Scientist: The target is a DUF3006 domain-containing protein from Clostridium: MSLKISHTNIRSKEYKMKKIIVDRIEGHFIVCEDEKENILELKKDDVIGDVKEGDVLVKGKDGKFCLDKALTEKRKKEIEDLMKGMWE

The starting nanobody, numbered sequentially like the target, is: QVQLQESGGGLVQAGGSLRLSCTTSGFSISRYLMSWFRQAPGEEREFVGAIVSSLGISDYADSVKGRFTISRDNAKNTFYLQMNSLKTEDTAVYYCAAFRLRFNLNANSYNYWGQGTQVTVSS

The predicted pose of the binder on its target:
């Protein structure tokens, strides 16, 4: 079975930035998951600003990841909708 | 590798309280939506409530809002269902469940279920 994420619909017109999701913080490491469900361990120096579990980060031009607030809020809303659908 | 085990079920009088536990192993809780379901004899399995603690999100079925609360003990990898003001209608087998929050939320999800614990509310 392929390790690739299905090529399902792209919601953004800007399909060009690598996105990762923060799974957890372990000491000096920020553990994240990418689109192919690979685990990435970032150091604080790889990330601009403070991040927390569930945040969506995007890679900027300088090679560092930073919080994308719009994508983070969109994902949170998608999870809320998923939760409301569970009793059906 | 993911394993869930419920405990704490039993017989309780209507109006009473009971706390169920769901012990988890084999995963990072931050990757999962944790939930409780229940099933009475001859009925379909019914959603009770769920949390995603890392996001501060929770929801409960209307029939239990204000009476039931899901909480987490990070040190013990345990989720709880605190049930107050119990009614005979709450009699059921209660299941703990975990649903993986994948990168693509529309992709097929892995879900895991405990074996269930019986709660009986007598009048």
């Amino acid at each position: 079975m392929s390790l690739k994420i299905s090529h399902t619909n792209i919601r953004s017109k800007e399909y060009k930035m690598k996105k990762i999701i923060v799974d957890r913080i372990e000491g000096h490491f920020i553990v994240c998951e990418d689109e192919k469900e690979n685990i990435l361990e970032l150091k604080k120096d790889d990330v601009i600003g403070d991040v927390k579990e569930g945040d969506v980060l995007v890679k900027g031009k300088d090679g560092k990841f930073c919080l994308d607030k719009a994508l983070t809020e969109k994902r949170k809303k998608e999870i809320e909708d998923l939760m409301k659908g569970m009793w059906e | 590798q993911v394993q869930l085990q419920e405990s704490g079920g039993g017989l309780v009088q209507a109006g009473g309280s009971l706390r169920l536990s769901c012990t988890t192993s084999g995963f990072s809780i931050s990757r999962y939506l944790m939930s409780w379901f229940r099933q009475a004899p001859g009925e379909e399995r019914e959603f009770v409530g769920a949390i995603v603690s890392s996001l501060g999100i929770s929801d409960y079925a209307d029939s239990v809002k204000g009476r039931f609360t899901i909480s987490r003990d990070n040190a013990k990898n345990t989720f709880y269902l605190q049930m107050n003001s119990l009614k005979t209608e709450d009699t059921a087998v209660y299941y703990c469940a975990a649903f993986r929050l994948r990168f693509n939320l529309n992709a097929n999800s892995y879900n895991y279920w405990g074996q269930g614990t019986q709660v009986t509310v007598s009048s």

Colleague: All structures and binding outcomes here are computed predictions, not measurements.

Scientist: What does I51D do in the binder's CDR2?

Colleague: Ile51 only grazes the target's Met83, and the swap is predicted to leave binding about the same. Aspartate grazes it too, suggesting this side chain contributes little. The starting design remains the incumbent, our best so far.

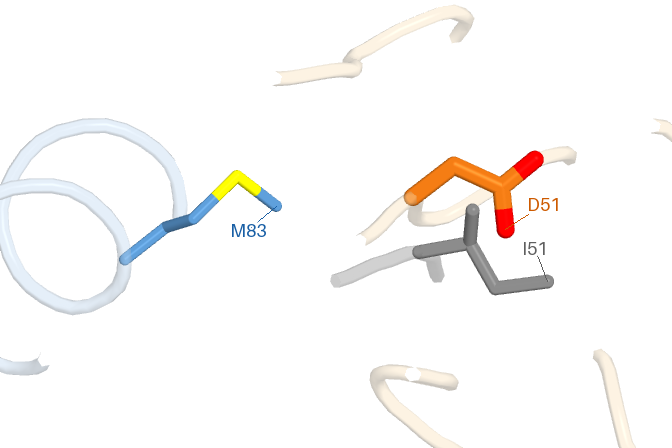
I51D beside target Met83, with the old side chain gray, the new one orange and target residues blue. Throughout, dashed lines are the polar contacts of just the one model drawn; the text counts only contacts that most of the models share.

Scientist: And L55F, in the same loop?

Colleague: Leu55 rests against the target's helical Ile79. This swap is predicted to boost binding and is carried forward. Phenylalanine keeps that contact and adds target Gly54, Thr72 and Lys76, so its broad ring probably covers more surface.

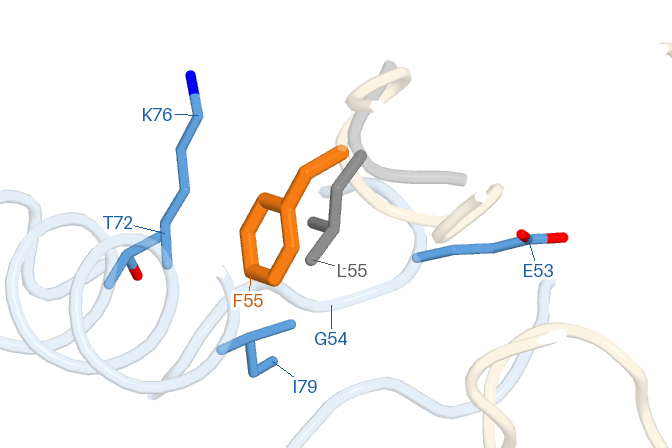
L55F with target Glu53, Gly54, Thr72, Lys76 and Ile79.

Scientist: What about R102P in CDR3?

Colleague: Arg102 forms a salt bridge with target Glu37 and a backbone hydrogen bond to target Arg75. Proline is computed to be unfavorable. The backbone bond survives, but the charge pairing disappears, a likely cause.

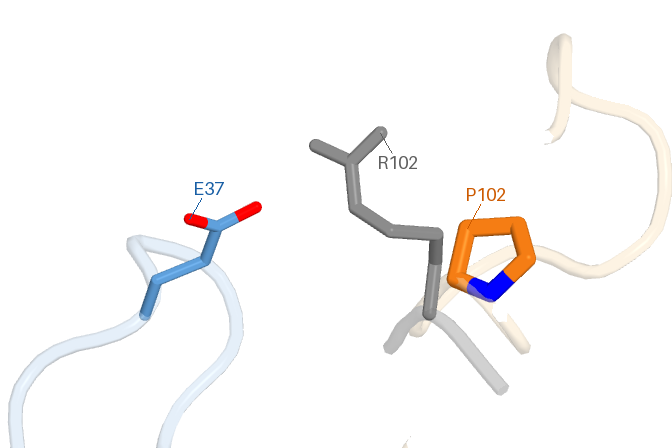
R102P beside target Glu37.

Scientist: How does S28Y fare in CDR1?

Colleague: Ser28 hydrogen-bonds to target Asp23. The variant is expected to neither help nor hurt, so the incumbent stays. Tyrosine leans on target Arg24 instead, perhaps an even trade.

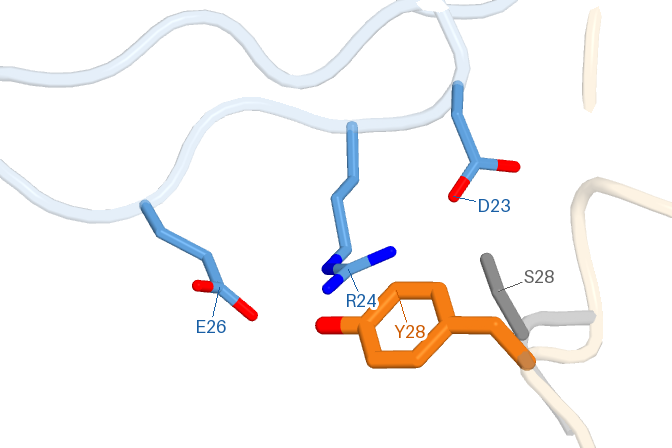
S28Y with target Asp23, Arg24 and Glu26.

Scientist: What happens with R31Y+F99M+L105V, across CDR1 and CDR3?

Colleague: Arg31 pairs with target Asp23, Phe99 touches target Met86, and Leu105 lies against target Arg75, Glu78, Ile79 and Leu82. Together the swaps are predicted to diminish binding. Tyrosine trades the salt bridge for contact with target Arg24 and Glu53, methionine retains Met86, and valine reaches only Ile79 and Leu82. Altered charge pairing or thinner helix coverage could be responsible, but no swap is isolated.

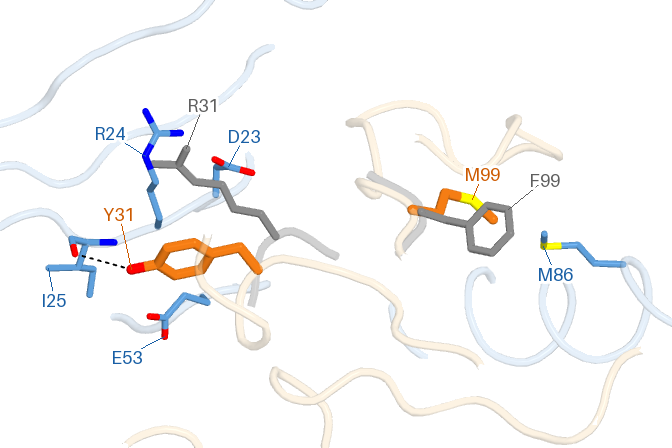
R31Y+F99M with target Asp23, Arg24, Ile25, Glu53 and Met86, the old binder overlaid on the new pose.

Scientist: And A50M in CDR2?

Colleague: Ala50 hardly reaches target Met83. The swap is expected to hurt, although methionine settles against target Met83 and Trp87. The contacts don't explain this result.

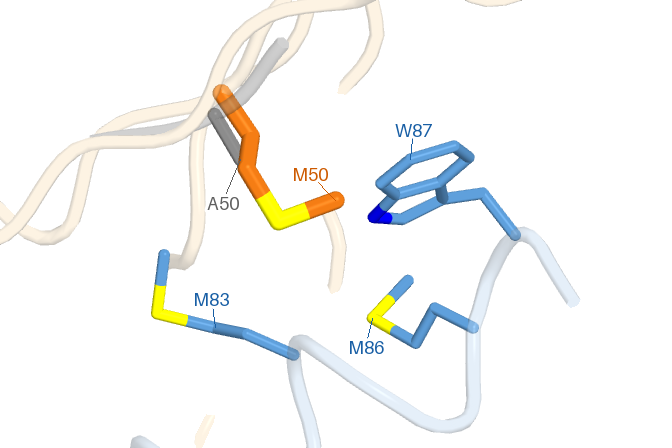
A50M with target Met83, Met86 and Trp87.

Scientist: What does R102W do?

Colleague: It replaces the arginine paired with target Glu37, and is computed to be unfavorable. Tryptophan still touches that glutamate but cannot form a salt bridge, suggesting that contact alone is insufficient.

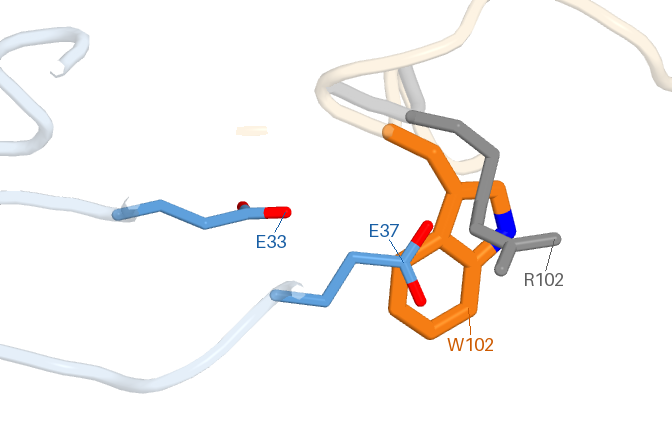
R102W with target Glu33 and Glu37.

Scientist: How about S54A+R102P+F103W?

Colleague: Ser54 in CDR2 touches target Glu53, and Arg102 pairs with target Glu37. Phe103 in CDR3 sits on a mostly strand-built target patch: Lys19, Ile20, Ile21, Asp34 and Glu35. The combination is predicted to diminish binding. Alanine and tryptophan keep that packing, but the salt bridge and position 103's backbone bond to Glu37 vanish. R102P, already unfavorable alone, probably contributes.

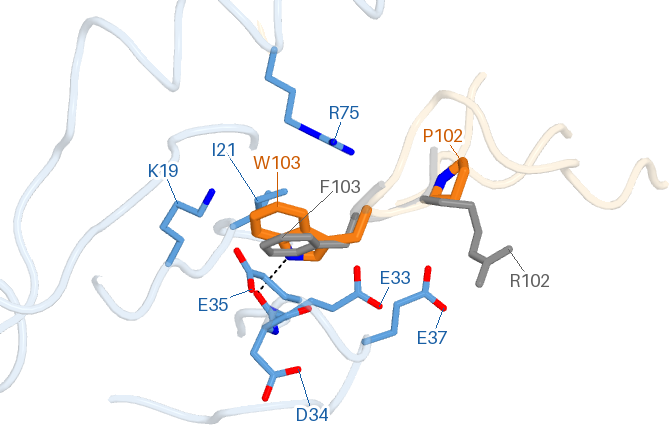
R102P+F103W with target Lys19, Ile21, Asp34, Glu35, Glu37 and Arg75.

Scientist: What about L33T in CDR1?

Colleague: Leu33 nestles against the target's helical Met83 and Met86. This swap is expected to hurt badly. Threonine keeps only Met83, and binder Ser28 and Ser30 lose their hydrogen bonds to target Asp23. A shorter, more polar side chain probably suits these greasy methionines poorly.

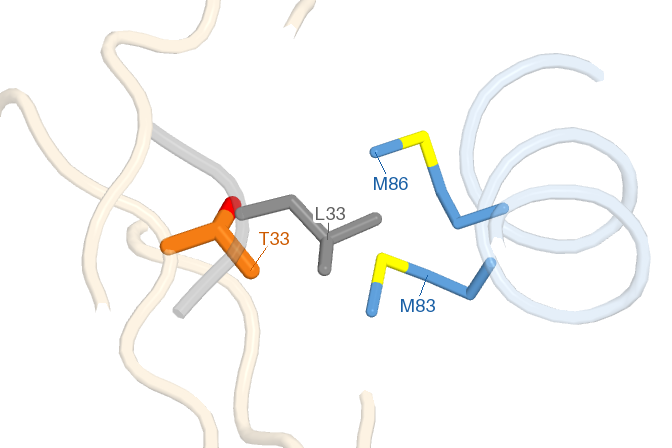
L33T with target Met83 and Met86.

Scientist: And R31M+R102E+F103W?

Colleague: The arginines pair with target Asp23 and Glu37, while Phe103 covers the strand patch. The variant is computed to be unfavorable. Both salt bridges go, though tryptophan stays on the patch and hydrogen-bonds to target Asp34's backbone. Removing two positive charges and adding a negative one plausibly mismatches this acidic surface, but individual effects can't be separated.

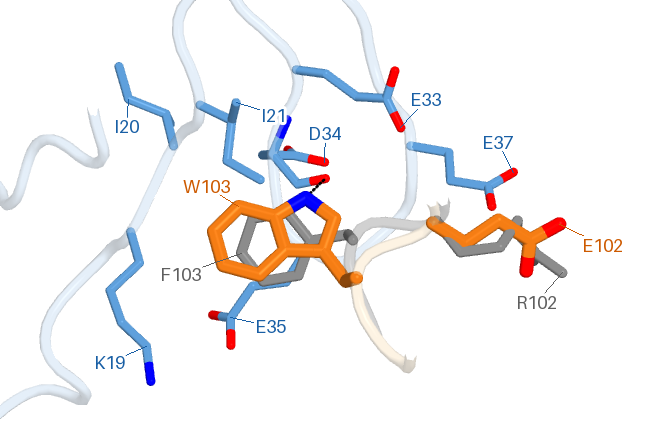
R102E+F103W with target Lys19, Ile21, Asp34, Glu35 and Glu37.

Scientist: What comes of S35W+F99W+N106A?

Colleague: Ser35 in CDR1 just brushes target Met86, Phe99 rests on it, and Asn106 in CDR3 has no lasting target contact. The set is computed to be favorable and becomes the incumbent. Trp35 reaches target Met86 and Trp87, Trp99 retains Met86, and Ala106 stays uninvolved. Larger rings may bury this hydrophobic patch better, though the credit belongs to the set.

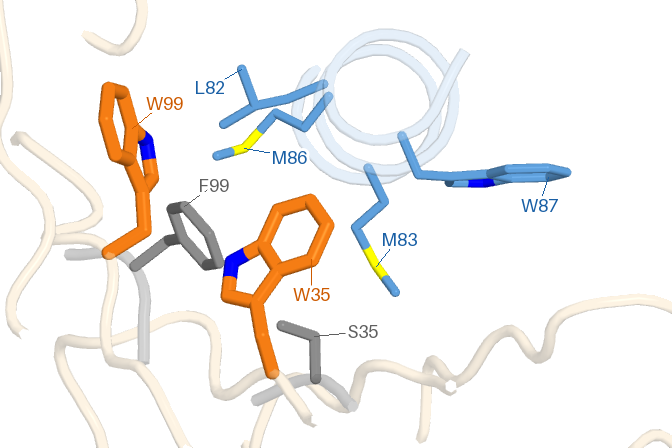
S35W+F99W with target Leu82, Met83, Met86 and Trp87.

Scientist: What does F103W do by itself?

Colleague: In this incumbent, Phe103 touches target Glu33 and Glu37 as well as its earlier partners. Tryptophan is predicted to diminish binding sharply. It loses packing against target Ile20, Glu33 and Glu37, and binder Arg100 loses its salt bridge to Glu37. The larger ring apparently fits this patch poorly.

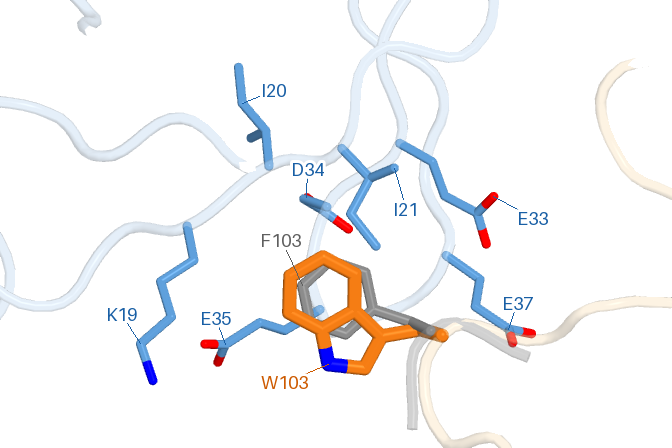
F103W with target Lys19, Ile20, Ile21, Glu33, Asp34, Glu35 and Glu37.

Scientist: How about S30H in CDR1?

Colleague: Ser30 touches and hydrogen-bonds to target Asp23. Histidine is expected to help, and joins the incumbent. It spans target Asp23, Arg24 and Glu53, hydrogen-bonding to the last. A polar ring with longer reach seems to suit this charged cluster.

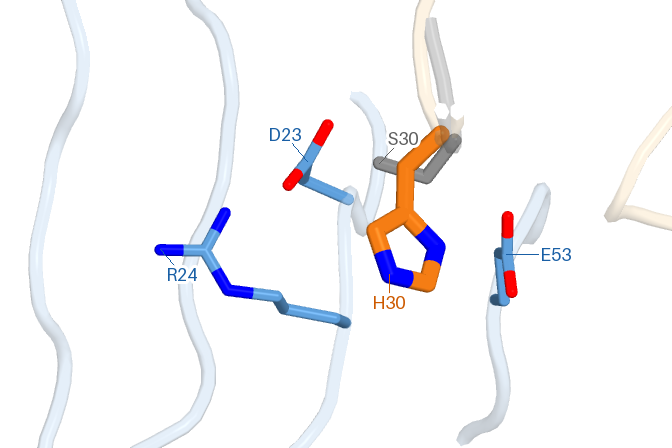
S30H with target Asp23, Arg24 and Glu53.

Scientist: And F103V?

Colleague: Phe103 covers the strand patch, with backbone bonds to target Glu37 and Arg75. Valine is computed to be strongly unfavorable. It loses target Ile20 and Glu37, including the backbone bond to the latter, probably because it is too short to replace the ring.

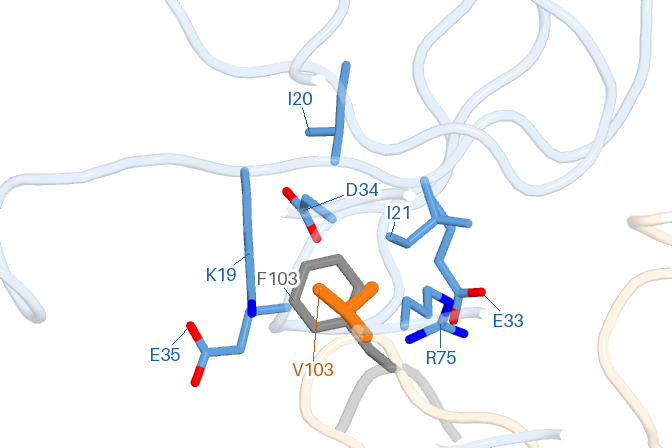
F103V with target Lys19, Ile20, Ile21, Glu33, Asp34, Glu35 and Arg75.

Scientist: What happens with I51R+I57M+L101N, across CDR2 and CDR3?

Colleague: Ile51 grazes target Met83, Ile57 rests on target Glu80 and Met83, and Leu101 skims target Arg75, Ile79 and Leu82. This variant is expected to hurt considerably. Arg51 finds no stable partner, Met57 exchanges Met83 for target Lys76 and Ile79, and Asn101 hydrogen-bonds to Arg75. Binder His30 also loses target Glu53. Added polarity near the helix's hydrophobic face may be costly, but no single swap can be blamed.

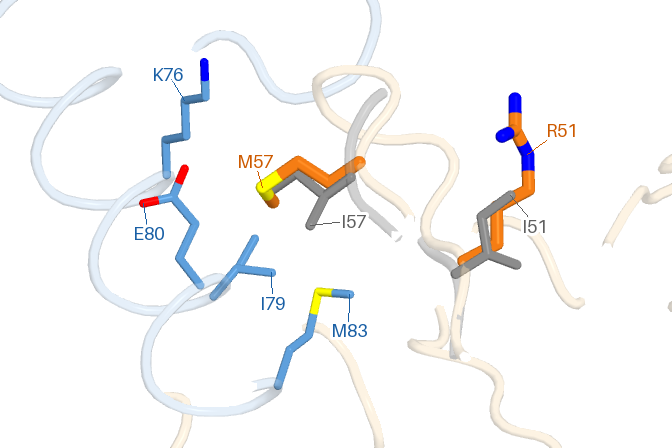
I51R+I57M with target Lys76, Ile79, Glu80 and Met83.

Scientist: How does F103H fare?

Colleague: It replaces the same phenyl ring on the strand patch, and is predicted to diminish binding. Histidine gains a hydrogen bond to target Lys19's backbone but loses packing against target Ile20 and Glu37. The single tryptophan and valine swaps lose those too, suggesting phenylalanine's particular shape matters.

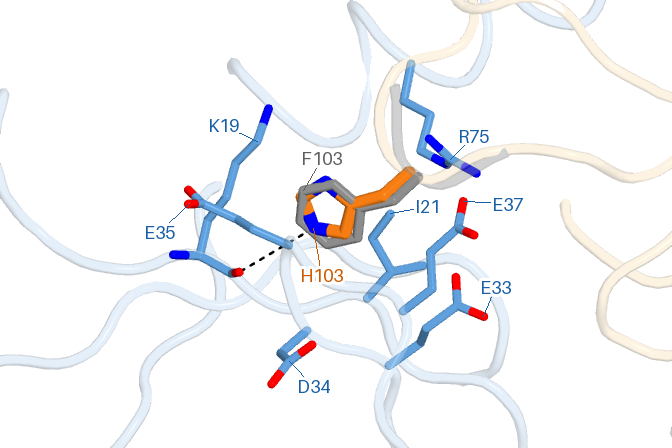
F103H with target Lys19, Ile21, Glu33, Asp34, Glu35, Glu37 and Arg75.

Scientist: What about W99L?

Colleague: Trp99 lies against target Met86. The swap is computed to be highly unfavorable. Leucine makes no consistent target contact, even as binder Leu33 and Trp35 gain some along the helix. Position 99 probably needs enough reach to meet Met86, though this doesn't show that tryptophan beats phenylalanine.

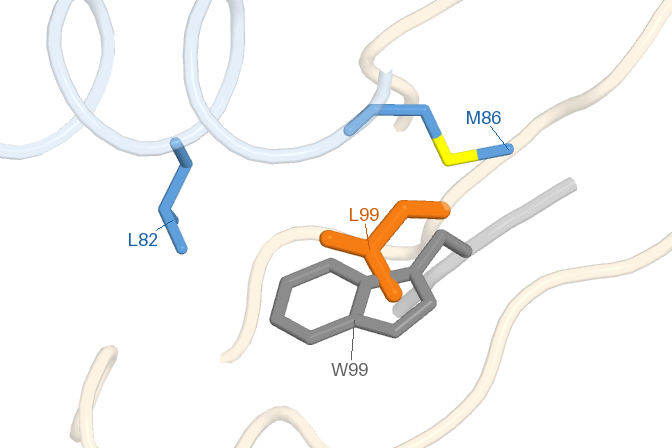
W99L with target Leu82 and Met86.

Scientist: And R102K?

Colleague: Arg102 still touches and pairs with target Glu37. Lysine is predicted to diminish binding greatly. It keeps the charge and the backbone bond to target Arg75, yet loses the salt bridge, while binder Phe103 loses its backbone bond to Glu37. Every replacement tried here drops that bridge, so arginine's reach and forked, hydrogen-bonding tip probably matter beyond charge.

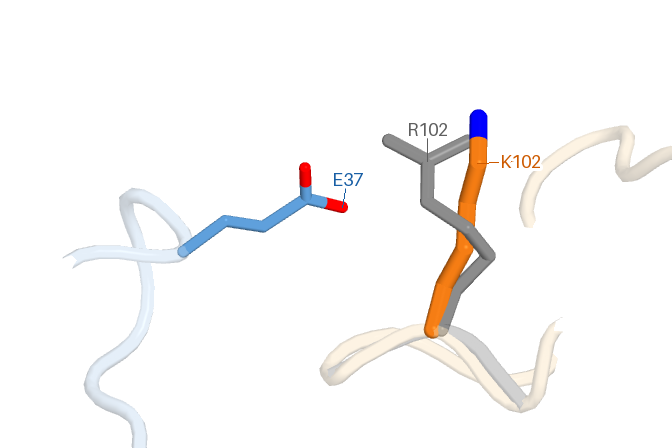
R102K beside target Glu37.

Scientist: Which design is best overall?

Colleague: The incumbent carrying S30H+S35W+L55F+F99W+N106A is predicted to bind far better than the start, with a confidently modelled interface: QVQLQESGGGLVQAGGSLRLSCTTSGFSIHRYLMWWFRQAPGEEREFVGAIVSSFGISDYADSVKGRFTISRDNAKNTFYLQMNSLKTEDTAVYYCAAWRLRFNLAANSYNYWGQGTQVTVSS

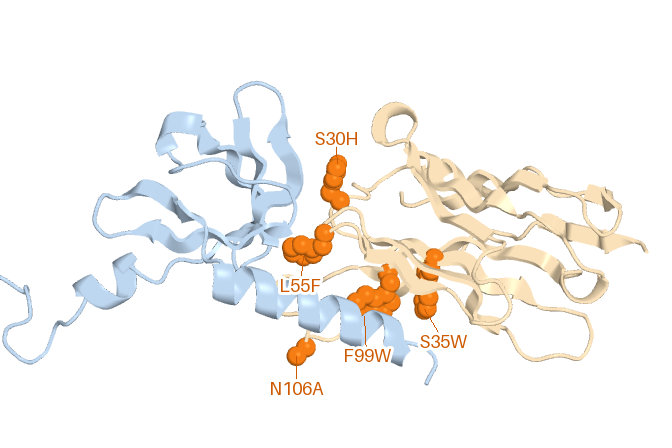
The final complex, with the target pale blue, the binder pale orange and side chains that differ from the start as orange spheres.

Scientist: So what does this target want from a binder?

Colleague: The predictions favor hydrophobic cover from target Ile79 through Met83 and Met86 to Trp87, supplied by binder Leu33 and aromatic rings at 35, 55 and 99. The evidence for Trp35 comes only from a combination. On the strand patch, they favor binder Phe103, with neighboring Arg102 pairing with target Glu37. Around target Asp23 and Glu53, they favor binder His30 and, less certainly, keeping Arg31.

They argue against shortening binder residues 33 or 99, putting methionine at 50, or replacing Arg102 or Phe103, even with close chemical relatives.